The target is the DUF6385 domain-containing protein from Kyrpidia, possibly a single domain of it.

Target sequence: MFRQFVETYTTSDQLTGSNFIELAGLNIYTFVVINAGTAPATVGVQVSPDQGTLIADGLLESVAPQGAVALVPRLFLRYARVVFQSAEPGRPTDVIIVFNGQ

Starting minibinder: SDEELEEYAETLDKTDSESKRRVAAIVVAVEAYSGDSEILISLLRKIAKNSKDENARKVAKIVLDNVENRSLSLEELISQVFGIFN

Folding the sequences together gives this model.
């Protein structure tokens, strides 16, 4: 089974999350976060057993303008999402979140 | 979904915002690189030929060329698409 999602967001100063992706039934999966704007972003992964209980999966990472980072959930829970915020207060940017799984 | 791909292709083609066009361009490139979407490929051919926006035409052509010849990695494709807007 192959699954791909693409979502786009504008960052704010608050940490915000994408929609959750169900990982059940997938053997290998990766998020790619692309910063398509002009300001830096801070991004990371959250995992959840039920989409309500939010557990950080690793540290937040910085993504420079026109840069990208790959994020792979390491904790084995049913759902995962990307979280993101402006790295510099008051400087929003546009992020593109790509999920590939199989 | 096909509906979401059509919206990104429309944005690439028609938007007045270069910021939104850039986002749509990257989304379209990623989806075309990974996917088997005949609809997206058809839309890109129309954009490459008919779009009034020069950058939209360039994006569509780079993406279509890579679909056919697979000469670029995803990272290289994204970099070339970013280069169109810079």
């Amino acid at each position: 089974m192959f699954r791909q999602f693409v979502e786009t967001y504008t960052t704010s100063d608050q940490l915000t999350g994408s929609n959750f992706i169900e990982l059940a039934g997938l053997n290998i999966y990766t998020f790619v976060v692309i910063n398509a704007g002009t300001a830096p972003a801070t991004v990371g992964v959250q995992v959840s057993p039920d989409q309500g209980t939010l557990i950080a999966d690793g540290l937040l990472e910085s993504v420079a303008p026109q840069g990208a980072v790959a994020l792979v959930p390491r904790l084995f829970l049913r759902y995962a999402r990307v979280v993101f915020q402006s790295a510099e207060p008051g400087r929003p940017t546009d992020v593109i979140i790509v999920f590939n799984g199989q | 979904s096909d509906e979401e791909l059509e919206e990104y292709a429309e944005t690439l083609d028609k938007t007045d915002s270069e910021s939104k066009r850039r986002v749509a361009a990257i989304v379209v490139a990623v989806e075309a690189y990974s996917g088997d979407s005949e609809i997206l490929i058809s839309l890109l051919r129309k954009i490459a030929k008919n779009s009034k926006d020069e950058n939209a035409r360039k994006v569509a052509k780079i993406v279509l060329d890579n679909v056919e010849n697979r000469s670029l990695s995803l990272e290289e494709l994204i970099s070339q698409v970013f280069g169109i807007f810079n």

All structures here were modeled, so every effect on binding is a prediction, not a measurement.

## Round 1: L12F

L12F was computed to be unfavorable, and the starting design remained the parent sequence. Leu12, in the binder's first helix, had no steady contact with the target, yet with phenylalanine there the complex could not be modeled with confidence. No lost contact explains this, though the larger ring may have disturbed the binder's own packing.

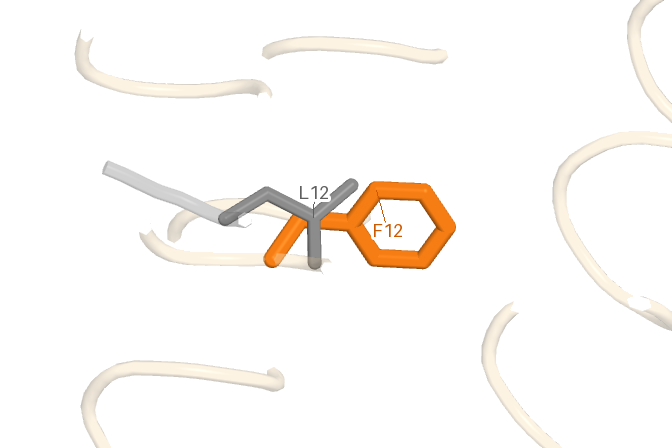
L12F, with the old side chain in gray and the new one in orange; target residues, blue in these close-ups, are too distant to appear here. Only one of the repeated predictions is pictured each time, with dashes for its possible hydrogen bonds; a bond that most other predictions lack is treated as absent in the text.

## Round 2: V23A

By the score, V23A was inferior to the parent sequence. Val23, in the binder's second helix, had rested against Thr8, Asp94 and Ile96 on the target's strands. The alanine variant had no reliable placement on the target, which suggests that a lone methyl group was too small to fill the space among these residues.

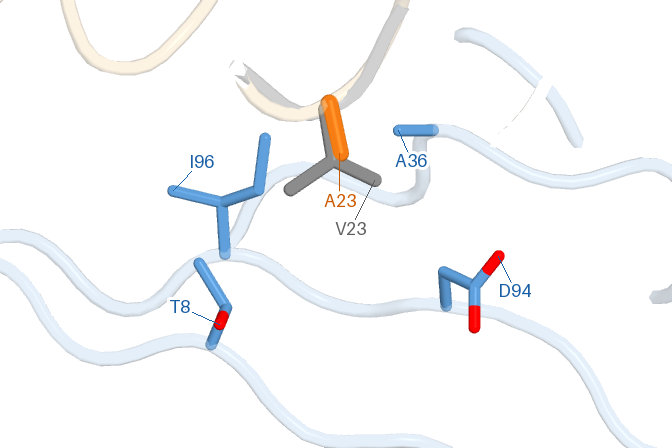
V23A laid onto the parent's pose, with target Thr8, Ala36, Asp94 and Ile96.

## Round 3: V27S

The edit V27S was computed to be unfavorable. One helical turn along from position 23, the binder's Val27 had lain against target Val6 and Ile96. With serine, the binding mode became uncertain. A small hydroxyl-bearing side chain was probably a poor substitute between such hydrophobic neighbors, which offer it no side-chain hydrogen bond.

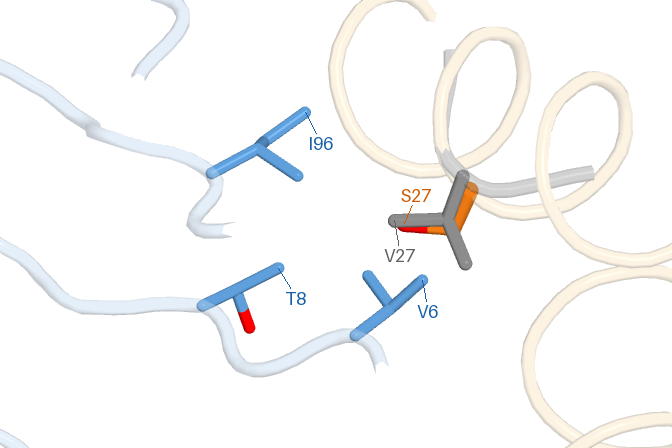
V27S beside target Val6, Thr8 and Ile96.

## Round 4: F82K

F82K gave a design that was inferior by the score. Phe82, in the binder's fifth helix, had covered target Ile34, Ala36 and Gln66, and the lysine variant could not be positioned confidently. A flexible, charged chain likely could not replace the broad nonpolar face of the ring.

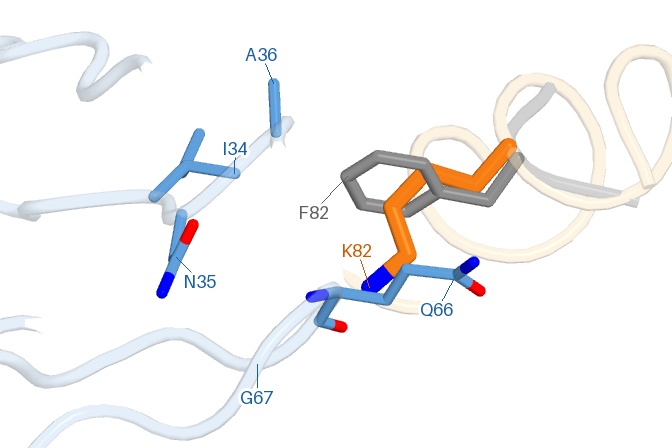
F82K laid onto the parent's pose, with target Ile34, Asn35, Ala36, Gln66 and Gly67.

## Round 5: E31V

E31V was computed to be strongly favorable, and the variant became the parent sequence. Glu31, in the binder's second helix, had hydrogen-bonded to target Gln4 and leaned on Val6, whereas valine only grazed them. The contacts alone therefore do not explain the gain. One possibility is that holding a carboxylate beside hydrophobic Val6 cost more in lost hydration than the hydrogen bond repaid.

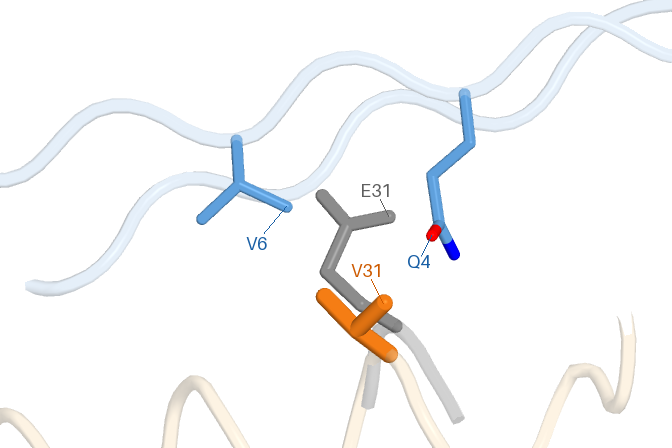
E31V next to target Gln4 and Val6.

## Round 6: S19R

S19R was superior by the score and was carried forward alongside E31V. Ser19, in the binder's second helix, had scarcely reached target Asp94. Arginine lay against that residue, formed a salt bridge with it and hydrogen-bonded to target Thr10. Its length and positive charge appear to have suited this polar, acidic spot, outweighing the loss of a hydrogen bond between binder Ser34 and target Gln4.

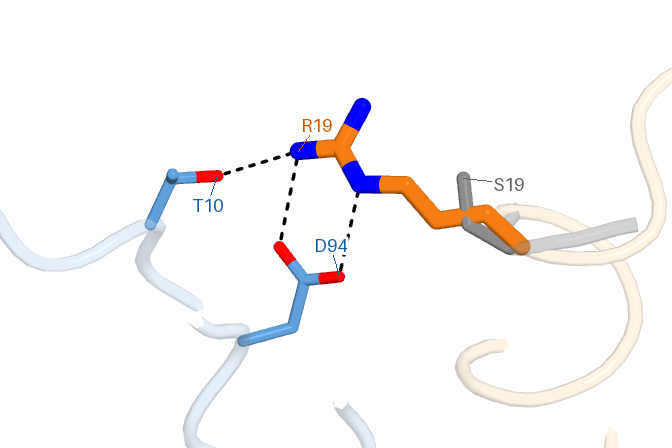
S19R with target Thr10 and Asp94.

## Round 7: F82N

Against the updated parent sequence, F82N was computed to be unfavorable. Asparagine stayed in contact with target Gln66 but gave up the ring's packing against Ile34 and Ala36. Hydrogen bonds from binder Tyr8 to target Thr8 and from binder Arg22 to the backbone of target Ala36 also disappeared. Uncovering the nonpolar part of this patch may have loosened the wider interface.

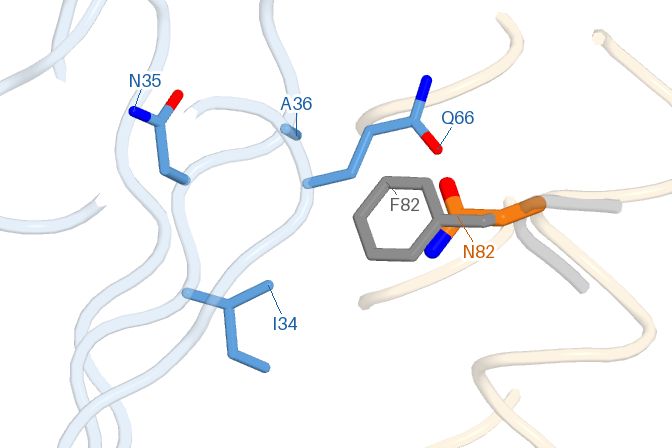
F82N near target Ile34, Asn35, Ala36 and Gln66.

## Round 8: D36Q

D36Q left the score essentially unchanged and was not kept. Asp36, in a binder loop, had only brushed target Phe2, and glutamine made no lasting contact with the target. Binder Ser34 regained its hydrogen bond to target Gln4 without evident benefit. The charge at this peripheral position seemed to matter little.

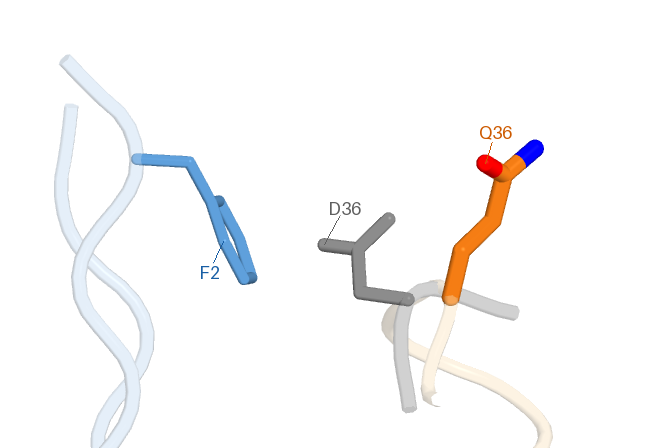
D36Q and target Phe2.

## Round 9: F82A

The F82A variant was far inferior by the score. Where phenylalanine had spanned target Ile34, Ala36 and Gln66, alanine held no steady contact. Binder Ile26 picked up packing against target Ala36, but the hydrogen bond from binder Tyr8 to target Thr8 was lost. Since alanine is itself nonpolar, the result suggests that this position needed bulk as well as hydrophobicity.

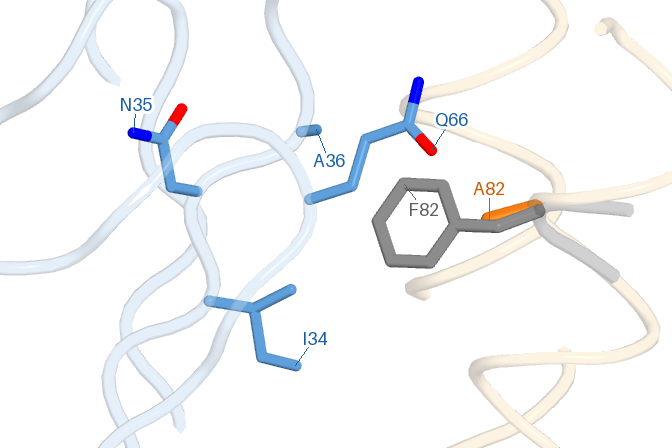
F82A with target Ile34, Asn35, Ala36 and Gln66.

## Round 10: V23R

V23R was computed to be highly unfavorable. Arginine kept valine's packing against target Thr8 and Ile96 and formed a salt bridge with Asp94, while binder Ser34 gained a hydrogen bond to target Asn100. However, binder Arg19 no longer packed against Asp94, and binder Tyr8 lost its hydrogen bond to target Thr8. A second arginine probably crowded the first and brought charge into a site better suited to a compact nonpolar group.

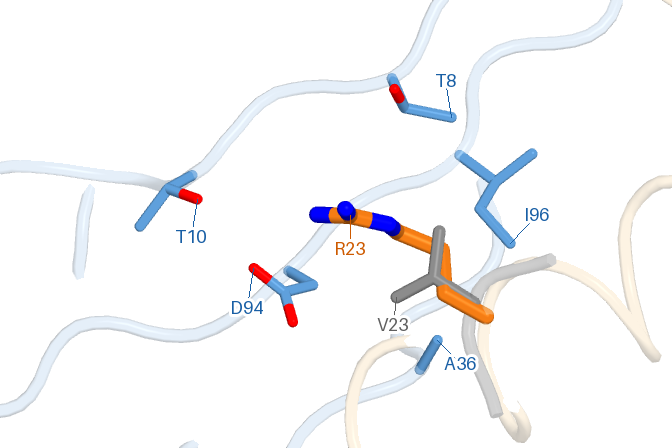
V23R among target Thr8, Thr10, Ala36, Asp94 and Ile96.

## Round 11: L74F

L74F proved superior by the score and joined S19R/E31V in the parent sequence. Leu74, in the binder's fifth helix, had made no steady contact with the target, while phenylalanine just reached target Val32 and Ile34. Binder Ser34 also settled against target Phe2 and hydrogen-bonded to Gln4. The ring may have extended the hydrophobic interface or subtly reseated the binder, although such light contact leaves the cause uncertain.

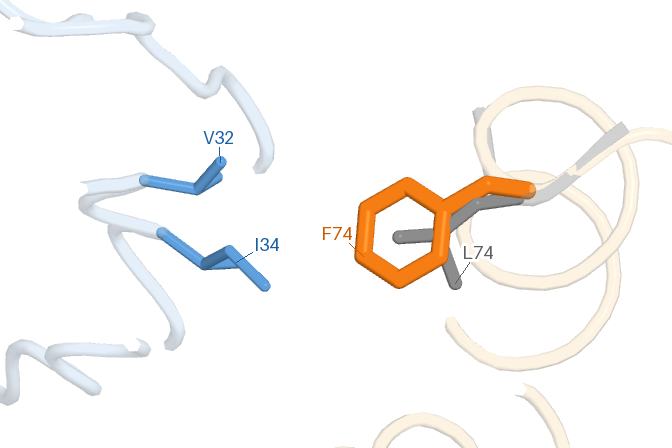
L74F beside target Val32 and Ile34.

## Round 12: V30P

The computed effect of V30P was strongly unfavorable. Val30, in the binder's second helix, had packed against target Val98, and the proline variant yielded no trustworthy model of the complex. Proline lacks the backbone NH needed for helical hydrogen bonding, so it probably distorted the helix that carried most of the interface.

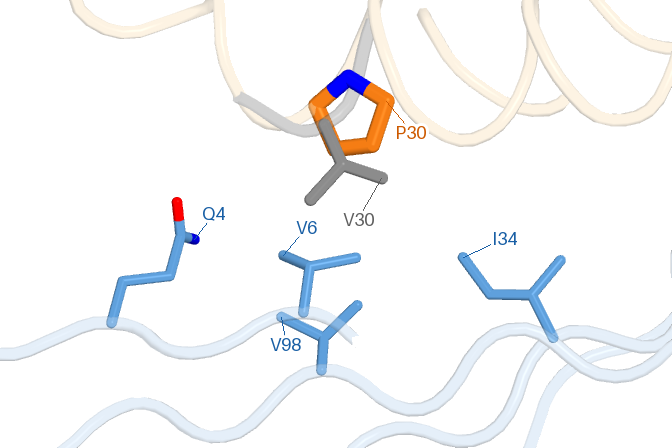
V30P laid onto the parent's pose, with target Gln4, Val6, Ile34 and Val98.

## Round 13: R22M

By the score, R22M was greatly inferior. Arg22, in the binder's second helix, had donated a hydrogen bond to the backbone of Ala36 in a target loop. Methionine, whose side chain has no donor, made only glancing contact there, and binder Ser34 lost its packing against target Phe2. The arginine's hydrogen bond appears to have been an anchor that a long nonpolar chain could not replace.

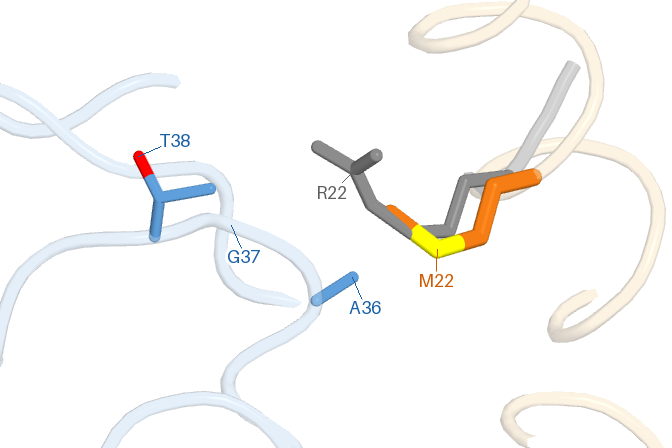
R22M by the target loop residues Ala36, Gly37 and Thr38.

## Round 14: V23M

V23M was computed to be unfavorable. Methionine touched target Thr8, Asp94 and Ile96 just as valine had, although binder Ser34 came away from target Phe2. The local contacts do not account for the decline. Taken with the alanine and arginine results, it suggests a site that favored valine's compact, branched shape over both smaller and longer side chains.

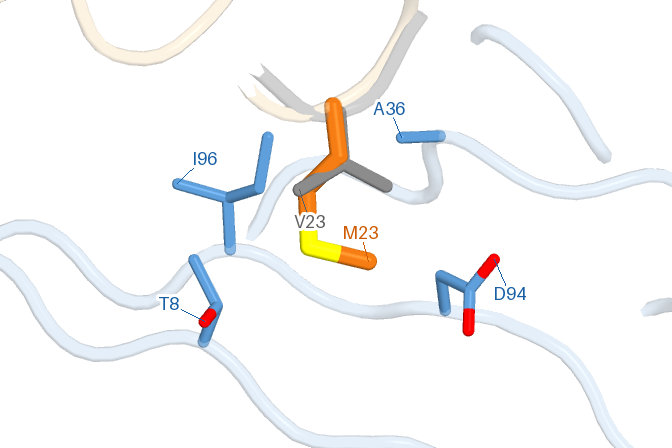
V23M with target Thr8, Ala36, Asp94 and Ile96.

## Round 15: Y33F

Y33F was computed to be about neutral, and the parent sequence stood. Although position 33 lay in the binder's second helix, neither tyrosine nor phenylalanine engaged the target steadily. The hydroxyl group thus seemed to contribute little to predicted binding.

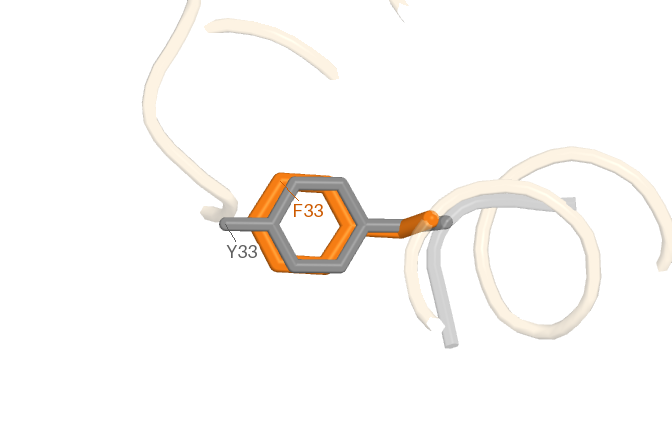
Y33F, with no target residue near enough to be shown.

## Round 16: E4L

The score was much the same with E4L, which was not adopted. Glu4, in the binder's first helix, had no persistent contact with the target. Leucine skimmed target Val6, while binder Ser34 lost its packing against target Phe2. A marginal hydrophobic contact was apparently not enough to improve the design.

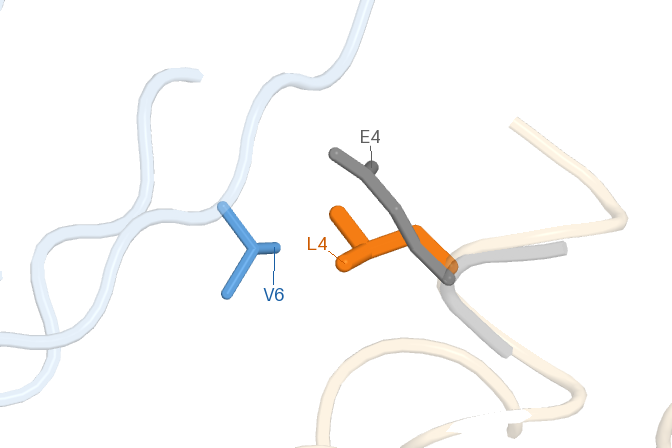
E4L near target Val6.

## Round 17: F82T

F82T was computed to be very unfavorable. Threonine retained contact with target Gln66 but not with Ile34 or Ala36, and new packing of binder Ile26 against Ala36 did not compensate. As with lysine, asparagine and alanine, the likeliest explanation was the loss of the large nonpolar surface that phenylalanine had supplied.

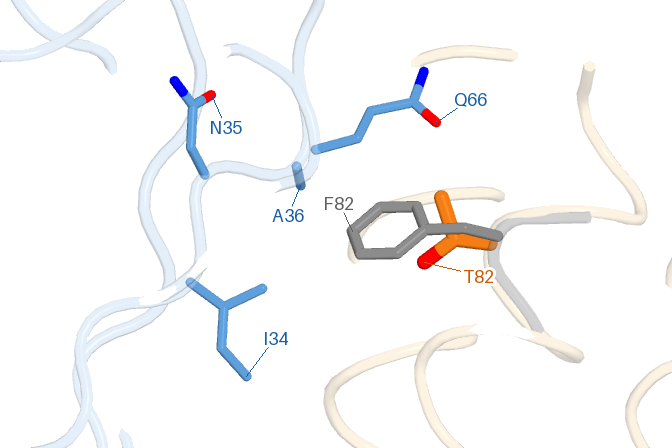
F82T with target Ile34, Asn35, Ala36 and Gln66.

## The resulting design and the target's preferences

The best design carried S19R/E31V/L74F. It was far superior to the starting design by the score, and its interface was predicted with confidence.

Final sequence: SDEELEEYAETLDKTDSERKRRVAAIVVAVVAYSGDSEILISLLRKIAKNSKDENARKVAKIVLDNVENRSLSFEELISQVFGIFN

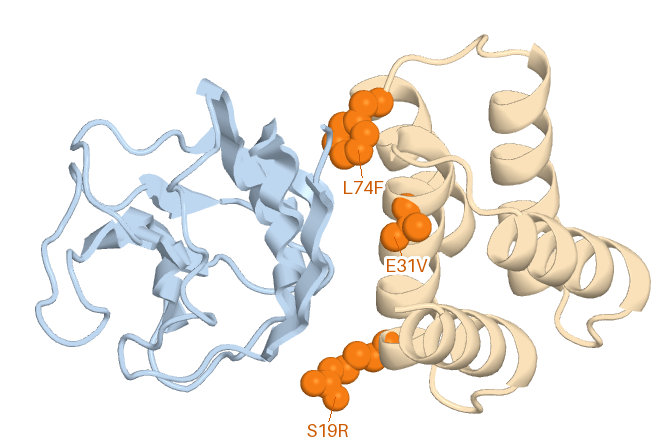
The whole final complex, with the target in pale blue, the binder in pale orange and the side chains changed by S19R/E31V/L74F as orange spheres.

The predictions favor an unbroken helix that lays compact hydrophobic side chains across the target's strands. Binder Val23, Ile26, Val27 and Val30 formed this core, together covering target Val6, Thr8, Ile34, Asp94, Ile96 and Val98. Position 23 appears to need a close fit, and position 31 did much better with valine than with glutamate. From the binder's fifth helix, the predictions favor a large aromatic group at position 82, over target Ile34, Ala36 and Gln66, and phenylalanine over leucine at position 74, near target Val32 and Ile34.

Around that core, they favor long hydrogen-bond donors: binder Arg19 reaching target Asp94 and Thr10, and binder Arg22 reaching the backbone of target Ala36. Binder Tyr8, Ser34 and Asn86 added hydrogen bonds to target Thr8, Gln4 and Gln66, respectively, but were never edited, so their importance is untested. Binder positions 4, 33 and 36 each tolerated the one substitution tried.

The predictions argue against small or polar replacements for binder Phe82, shrinking or lengthening Val23, serine at 27, proline at 30, removing the donor at 22, and phenylalanine at 12. They also caution against pursuing polar contacts for their own sake: a salt bridge to target Asp94 accompanied a gain from binder position 19, but a large loss from position 23 in the hydrophobic core.